# Reading a minibinder's interface with a Stage 0 sporulation protein A homolog

A lone tryptophan sits in a loop of the target, just after a pair of lysines. It marks one end of a site that also includes acidic helical surfaces and a methionine-rich loop. The target is a Stage 0 sporulation protein A homolog from Lachnospira, possibly a single domain of it.

Target sequence: MDKKILIIDDDKMILKLADYVLKDEYEVKCASSGIDGIDMIQDFEPDLIMLDIEMPMMNGFEVMSLVKQNKKWNRIPILMFTSSADRETVLKAKRLGVNDYIVKPFLPEKLLESVEKTFGRNAHK

The binder has 64 residues and meets the site with two helices joined by a loop.

Starting binder sequence: MSEAERRRLKRQAKRMKRDAKRLVRLIRRIWAKDGEAELGERLAEKARGVSARKIAAVERRIAQ

Modelled complex:
């Protein structure tokens, strides 16, 4: 069974790119808002959430707060997308327990590497 | 502020109000299904408060 990835980002180009890169090896679903993303978690049961920080209305930190406060979801690893790697944003993400972050714009290879790292070291070394 | 900008902000505020109601209902439903309705109520009320503050900020800009 393929691992399941939920991608949450209001930028449709990011959703399309990430889906394209990941769909051959993973089961992927996309949400274009934080609210839609939360709605999908219950039924999709993702093994990984990829989450944009800067979204209208419900930002990525707010999504993560709800995910971390649900006993069924709080162990799901989270990779955050950010347009900025500024110190305050990185520290906040770390305090909230994200597994890693990816600065936009990103190369397809970096996205795939981050996913493989999060599921465990790519041990074919 | 231009009239076009004011109309854009009004549409934004309407969307935010709709989204806030949806979010509150969603939190209540999910946590109630999980057997944690009391926690769900607290999380939903926190989300309502956060949403209300964001909406109020937009409405203040509309009124200036």
């Amino acid at each position: 069974m393929d691992k399941k990835i939920l991608i949450i980002d209001d930028d449709k180009m990011i959703l399309k790119l990430a889906d394209y890169v990941l769909k051959d090896e993973y089961e992927v679903k996309c949400a274009s808002s934080g609210i839609d993303g939360i709605d999908m978690i219950q039924d999709f049961e993702p093994d990984l959430i990829m989450l944009d920080i800067e979204m209208p209305m419900m930002n990525g930190f707010e999504v993560m707060s709800l995910v971390k406060q649900n006993k069924k979801w709080n162990r799901i690893p989270i990779l955050m997308f950010t347009s900025s790697a500024d110190r305050e944003t990185v520290l906040k993400a770390k305090r909230l327990g994200v597994n890693d972050y990816i600065v936009k714009p990103f190369l397809p290879e970096k996205l795939l590497e981050s996913v493989e790292k999060t599921f465990g070291r790519n041990a074919h070394k | 502020m231009s009239e076009a900008e004011r109309r854009r902000l009004k549409r934004q505020a309407k969307r935010m109000k709709r989204d806030a109601k949806r979010l509150v209902r969603l939190i209540r439903r999910i946590w109630a299904k999980d057997g944690e309705a009391e926690l769900g109520e607290r999380l939903a009320e926190k989300a309502r408060g956060v949403s209300a503050r964001k909406i109020a900020a937009v409405e203040r800009r509309i009124a200036q």

Every effect described here rests on how a structure prediction model rates the interface, so structures and outcomes alike are computed, not measured. Each round alters the current lead, the best design so far, beginning with the starting binder. Changed residues always belong to the binder, and target residues are identified as such.

## Round 1: D19E/L43Q

Problem: D19 in helix 1 rests against target I35, and L43 in helix 2 against target L66 and Q69. What happens with a longer acid and a polar amide?

Solution: The variant comes out far behind in the prediction, with no reliable placement on the target. Losing leucine's hydrophobic contact is a plausible cause, though the glutamate may contribute.

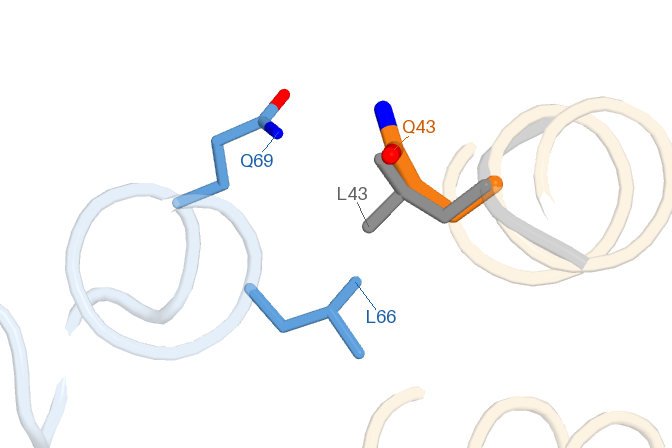
L43Q overlaid on the earlier pose near target L66 and Q69, with the old side chain gray, the new one orange and target residues blue. In every panel, a dashed line is a polar contact in that particular model; the text counts only contacts that most of the models share.

## Round 2: A20I/E36D

Problem: A20 in helix 1 grazes target M57, while the loop's E36 lies against target K71 and forms a salt bridge with it. What follows from enlarging the first and shortening the second?

Solution: Predicted binding is reduced. I20 makes no consistent contact, and D36 keeps the salt bridge but loses the packing. Aspartate's shorter reach may matter, as may isoleucine's bulk.

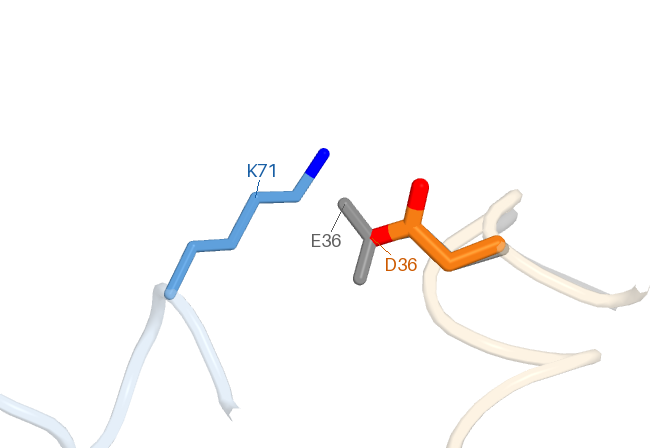
E36D beside target K71.

## Round 3: D19M/K33Q/L43M

Problem: D19 touches target I35, K33 in helix 1 brushes target Q42, and L43 meets target L66 and Q69. How do two methionines and a glutamine fare?

Solution: They are far inferior by the score, and the model cannot place the binder with confidence. Methionine is hydrophobic but more flexible than leucine; the contacts do not reveal which change is responsible.

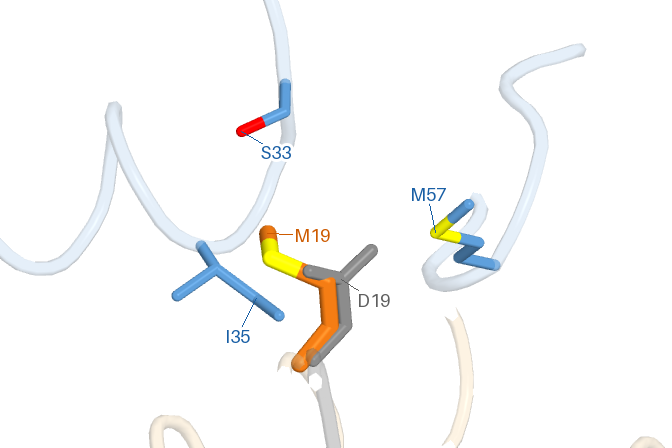
D19M with target S33, I35 and M57.

## Round 4: I27E

Problem: I27 in helix 1 sits against target L66. What does glutamate do here?

Solution: It is predicted to be very harmful, leaving no dependable bound arrangement. A carboxylate pressed against leucine would give up water without gaining a polar partner, which likely explains the loss.

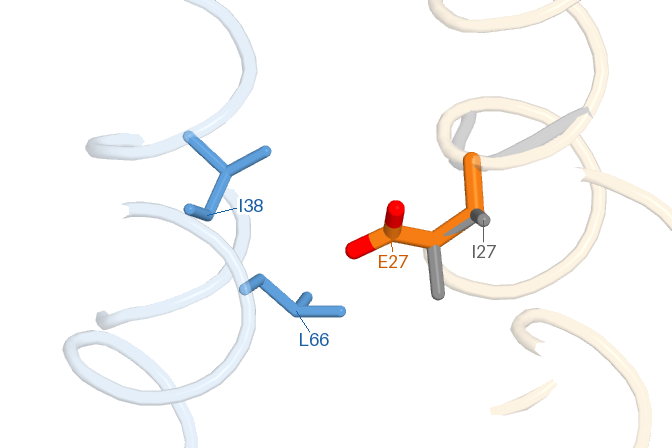
I27E superimposed on the earlier pose, with target I38 and L66.

## Round 5: D19A/S51F

Problem: D19 lies against target I35, and S51 in helix 2 only just reaches target M57. What if the first shrinks and the second becomes aromatic?

Solution: Predicted binding is improved, and this becomes the current lead. F51 packs against target M57, while A19 lightly touches target I35 and M57. Aromatic rings pair well with methionine, and removing a charge beside isoleucine may also help, but the effects cannot be separated.

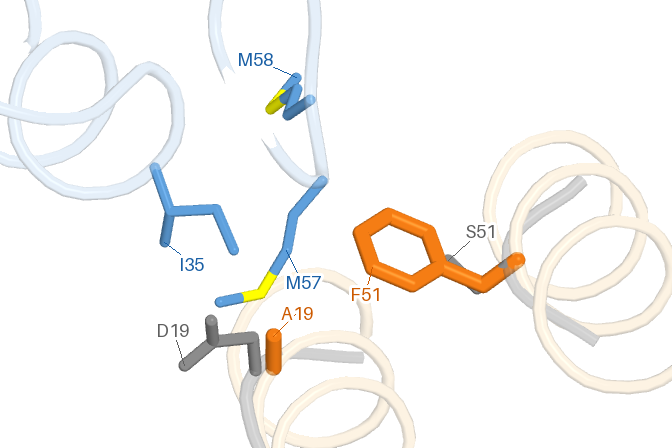
D19A/S51F with target I35, M57 and M58.

## Round 6: M16I/L23D/L43R

Problem: In helix 1, M16 contacts target M57, and L23 contacts target I35 and M58. L43 meets target L66 and Q69. What comes of a branched side chain and two new charges?

Solution: The design falls far behind in the prediction and has no trustworthy pose. An aspartate between hydrophobic residues is a likely burden, although it is not tested alone.

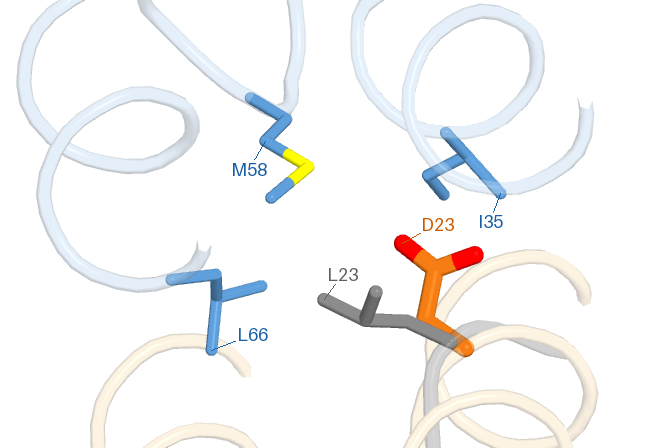
L23D laid over the earlier pose, with target I35, M58 and L66.

## Round 7: R15E/R22N

Problem: In helix 1, R15 skims target M57, while R22 lies on target I35 and forms salt bridges with target D36 and D39. How does replacing both arginines play out?

Solution: Predicted binding is greatly reduced. E15 still skims target M57, but N22 holds no stable contact, and binder M16 loses its packing. Asparagine probably lacks both the reach and the charge for the target's acidic patch.

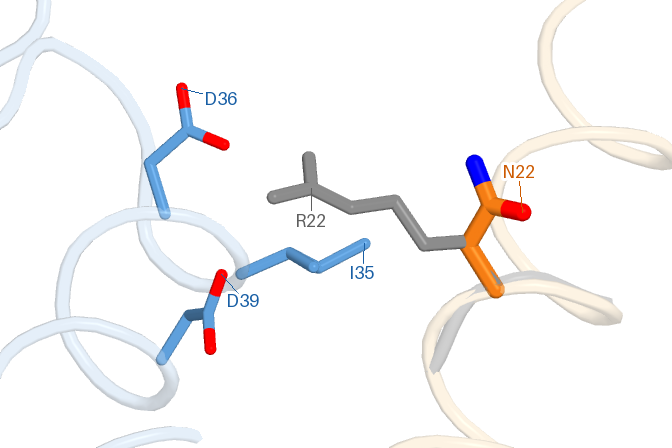
R22N with target I35, D36 and D39.

## Round 8: L26P

Problem: L26 in helix 1 nestles against target I38 and D39. What is the effect of proline?

Solution: The variant is far inferior by the score, with its placement left uncertain. Proline lacks the backbone NH that a helix uses for hydrogen bonding, so it may distort helix 1 as well as remove leucine's contacts.

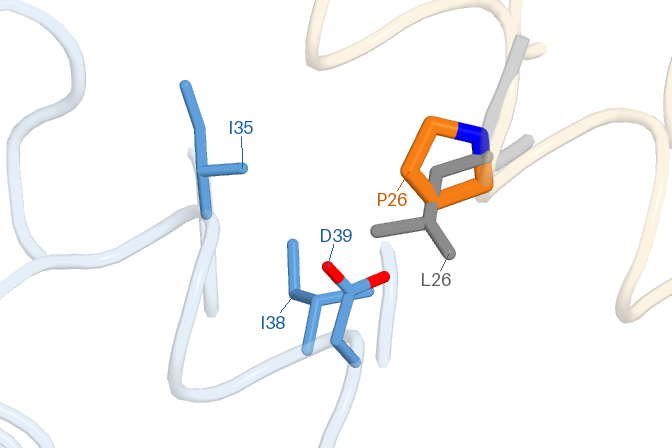
L26P with target I35, I38 and D39.

## Round 9: R22W/D34Y/E36V

Problem: R22 engages target I35, D36 and D39. D34, late in helix 1, hydrogen bonds to target N70 and pairs with target K72, while E36 pairs with target K71. What if these charges give way to aromatic and aliphatic groups?

Solution: The trade is predicted to be very harmful, and no convincing complex emerges. Removing salt bridges at both ends of the site is a reasonable explanation, though the added bulk could also interfere.

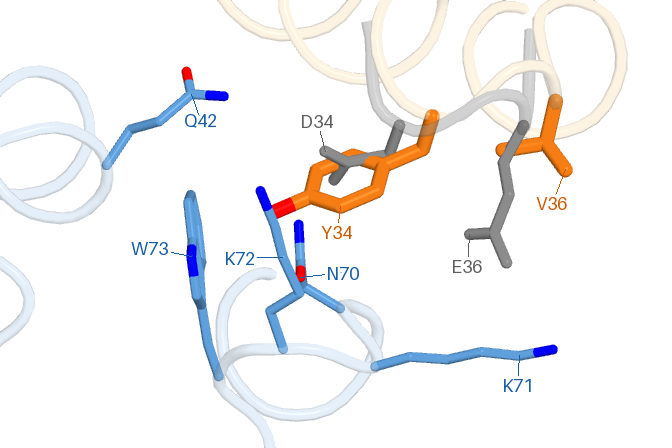
D34Y/E36V overlaid on the earlier pose, with target Q42, N70, K71, K72 and W73.

## Round 10: I30V

Problem: I30 in helix 1 leans on the target's tryptophan, W73. Does one carbon fewer make a difference?

Solution: Valine comes out behind in the prediction. It still contacts target W73, but farther along the helix binder M16 loses its packing against target M57. The smaller side chain may fill the space less well and let the helix shift.

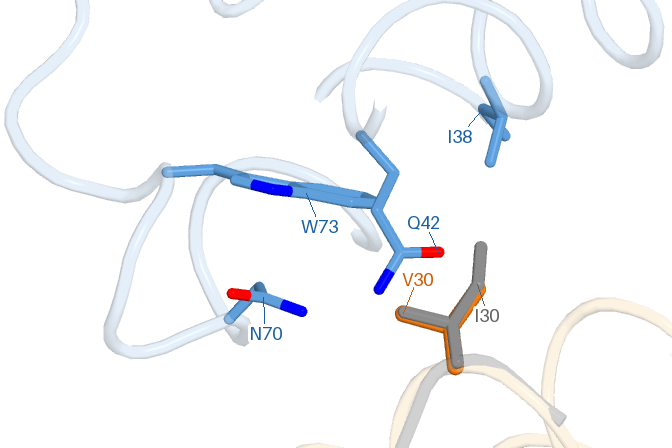
I30V with target I38, Q42, N70 and W73.

## Round 11: D34Q

Problem: D34 has a hydrogen bond to target N70, plus packing and a salt bridge with target K72. How does a longer, neutral amide compare?

Solution: It is superior by the score and joins the current lead. Q34 keeps the hydrogen bond and the packing, and adds a backbone hydrogen bond with target K71. Its salt bridge disappears, as does the one from binder E36 to target K71. A better fit against this loop seems to outweigh those charge pairs.

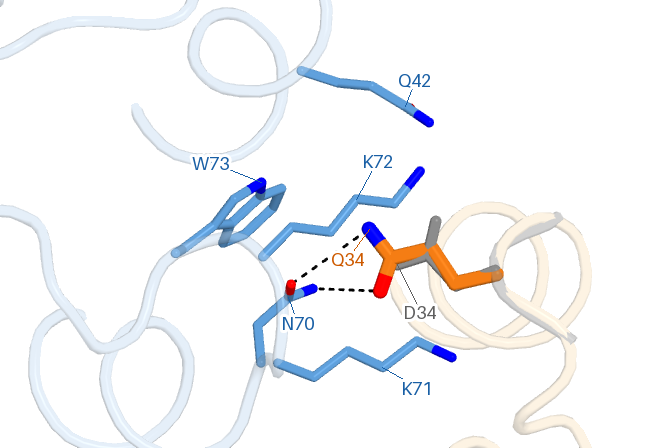
D34Q with target Q42, N70, K71, K72 and W73.

## Round 12: W31F

Problem: W31 in helix 1 spans target L66 and N70. What happens with a smaller aromatic ring?

Solution: Predicted binding is sharply reduced. F31 retains target N70 but loses target L66, and a restored salt bridge between binder E36 and target K71 does not compensate. The larger indole is probably needed to reach the leucine.

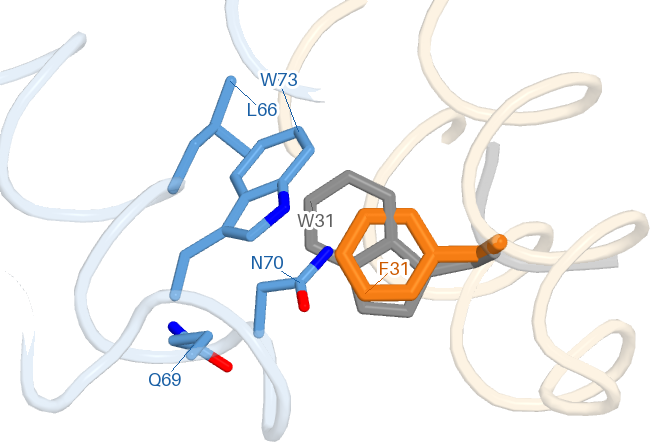
W31F with target L66, Q69, N70 and W73.

## Round 13: R15E/K54L

Problem: R15 hardly touches target M57. K54 in helix 2 hydrogen bonds to that residue's backbone and forms a salt bridge with target E62. Where do glutamate and leucine leave the design?

Solution: It comes out ahead in the prediction and becomes the current lead. Both new residues merely graze target M57, so the contacts do not explain the gain. Since R15E is tolerated here, R22N looks the likelier cause of the loss in round 7.

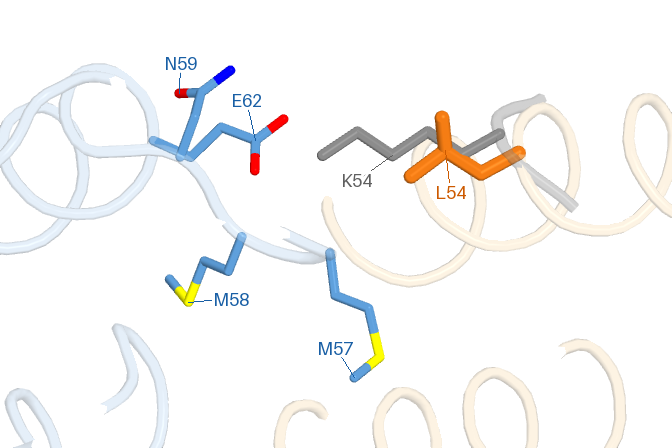
K54L with target M57, M58, N59 and E62.

## Round 14: A20S/L39K

Problem: A20 now has no lasting target contact, and L39 in helix 2 brushes target Q69. What does making both polar achieve?

Solution: Predicted binding is essentially unchanged, so the current lead stays. S20 remains unengaged. K39 packs against target Q69 and hydrogen bonds to its backbone, while binder L43 loses its packing there. Gain and loss may roughly cancel.

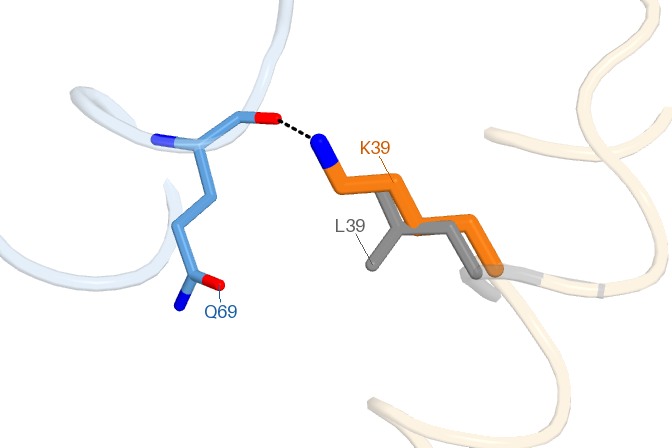
L39K beside target Q69.

## Round 15: L39K/V50T/L54K

Problem: Along helix 2, L39, V50 and L54 make only glancing contact with target Q69, E62 and M57, respectively. What results from two lysines and a threonine?

Solution: The combination is predicted to be helpful and is carried forward as the current lead. K39 again engages target Q69 at the expense of binder L43. K54 recovers its bonds to target E62 and the target M57 backbone, and T50 just grazes target E62. The lysines may secure the helix together, but no change earns individual credit, especially as removing K54 accompanies a gain in round 13.

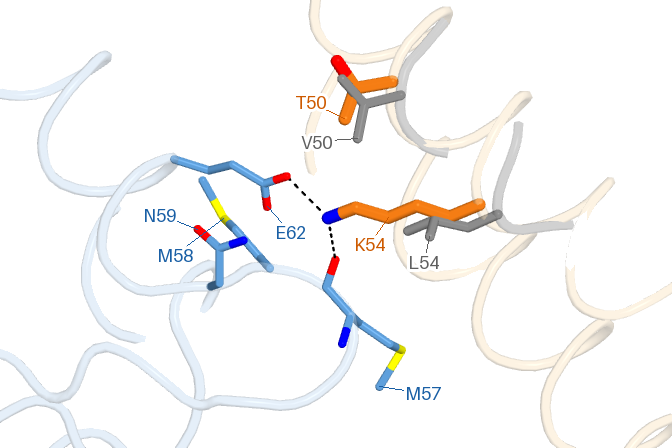
V50T/L54K with target M57, M58, N59 and E62.

## Round 16: M16I/I30F/E36R

Problem: M16 rests on target M57, I30 on target W73 and E36 on target K71. How does the interface respond to branching, a ring and a reversed charge?

Solution: The variant is far inferior by the score and cannot be positioned reliably. Phenylalanine may crowd the target's tryptophan, and arginine may repel its lysines, but neither idea is tested separately.

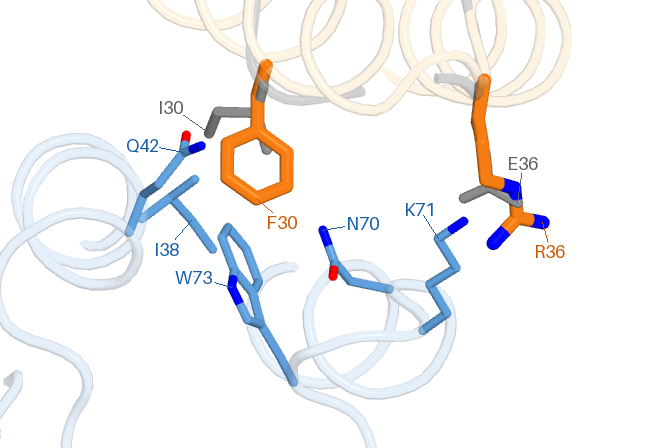
I30F/E36R superimposed on the earlier pose, with target I38, Q42, N70, K71 and W73.

## Round 17: E36Y

Problem: E36 still lies against target K71, now without a salt bridge. How does tyrosine do in its place?

Solution: It is predicted to be harmful. Y36 keeps that packing, but binder Q34 loses its backbone hydrogen bond with target K71. Binder E15 replaces M16 against target M57, and binder L43 regains target Q69. The ring may nudge the binder into a less favorable seat.

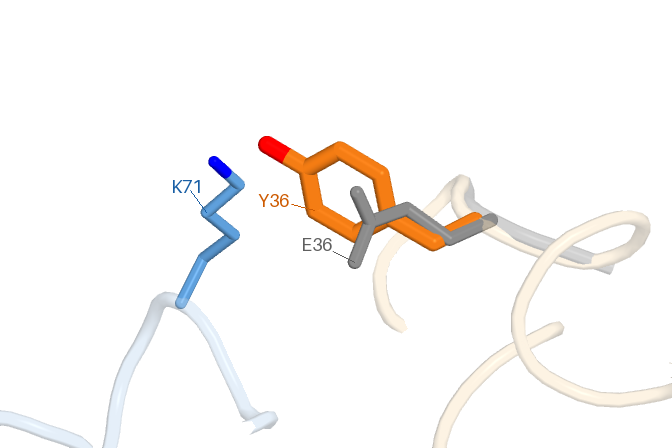
E36Y beside target K71.

## Round 18: R29K

Problem: R29 in helix 1 forms a salt bridge with target D39. Does it matter which positive side chain sits here?

Solution: The change is predicted to be harmless but offers no clear gain, and the current lead keeps arginine. K29 has no persistent target contact, suggesting that this salt bridge contributes little.

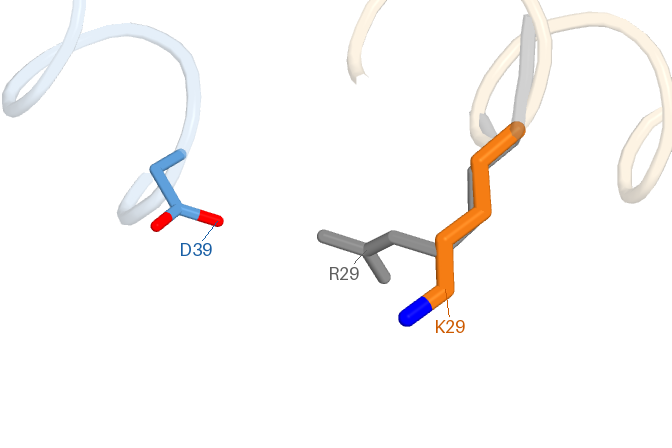
R29K beside target D39.

## Round 19: L26E/L43N

Problem: L26 presses against target I38 and D39, while L43 now scarcely reaches target Q69. What do an acid and an amide bring?

Solution: The design comes out far behind in the prediction, without a credible pose. Glutamate beside a hydrophobic residue and another acid is the likelier cause, though asparagine may also weaken helix 2.

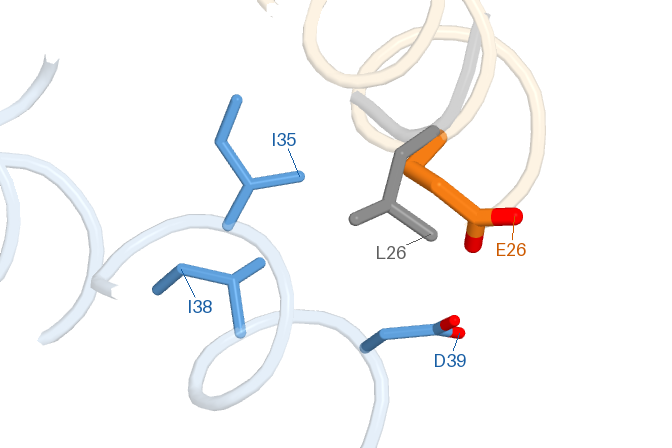
L26E laid over the earlier pose, with target I35, I38 and D39.

## The resulting design: R15E/D19A/D34Q/L39K/V50T/S51F

The best design overall comes from round 15. It is far superior to the starting binder by the score, and its interface is predicted with confidence.

Final binder sequence: MSEAERRRLKRQAKEMKRAAKRLVRLIRRIWAKQGEAEKGERLAEKARGTFARKIAAVERRIAQ

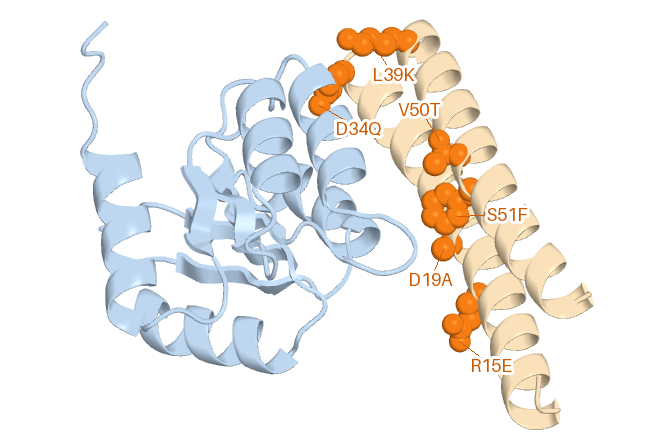
The whole final complex, with the target pale blue, the binder pale orange and side chains that differ from the start as orange spheres.

## What this target wants from a binder

The predictions favor a hydrophobic face on helix 1: L23 against target I35 and M58, L26 against target I38, I27 and W31 against target L66, and I30 against target W73. Single changes show that size matters, with isoleucine preferred to valine at binder position 30 and tryptophan strongly preferred to phenylalanine at 31. Near target M57, the favored design has M16, an aromatic F51 and a small A19, the last two introduced together.

Around that face, the predictions favor polar side chains with reach: R22 for target D36 and D39, Q34 for the target loop from N70 to K72, and E36 beside target K71. On helix 2, K39 and K54 hydrogen bond to the target's backbone, though their separate value is uncertain. Salt bridges are not equally useful, and the one from binder R29 appears dispensable.

The predictions argue against acids or proline in the hydrophobic face, against shrinking its side chains, and against tyrosine at binder position 36. Replacing binder R22 or L43 also calls for caution, although those losses always come alongside other changes.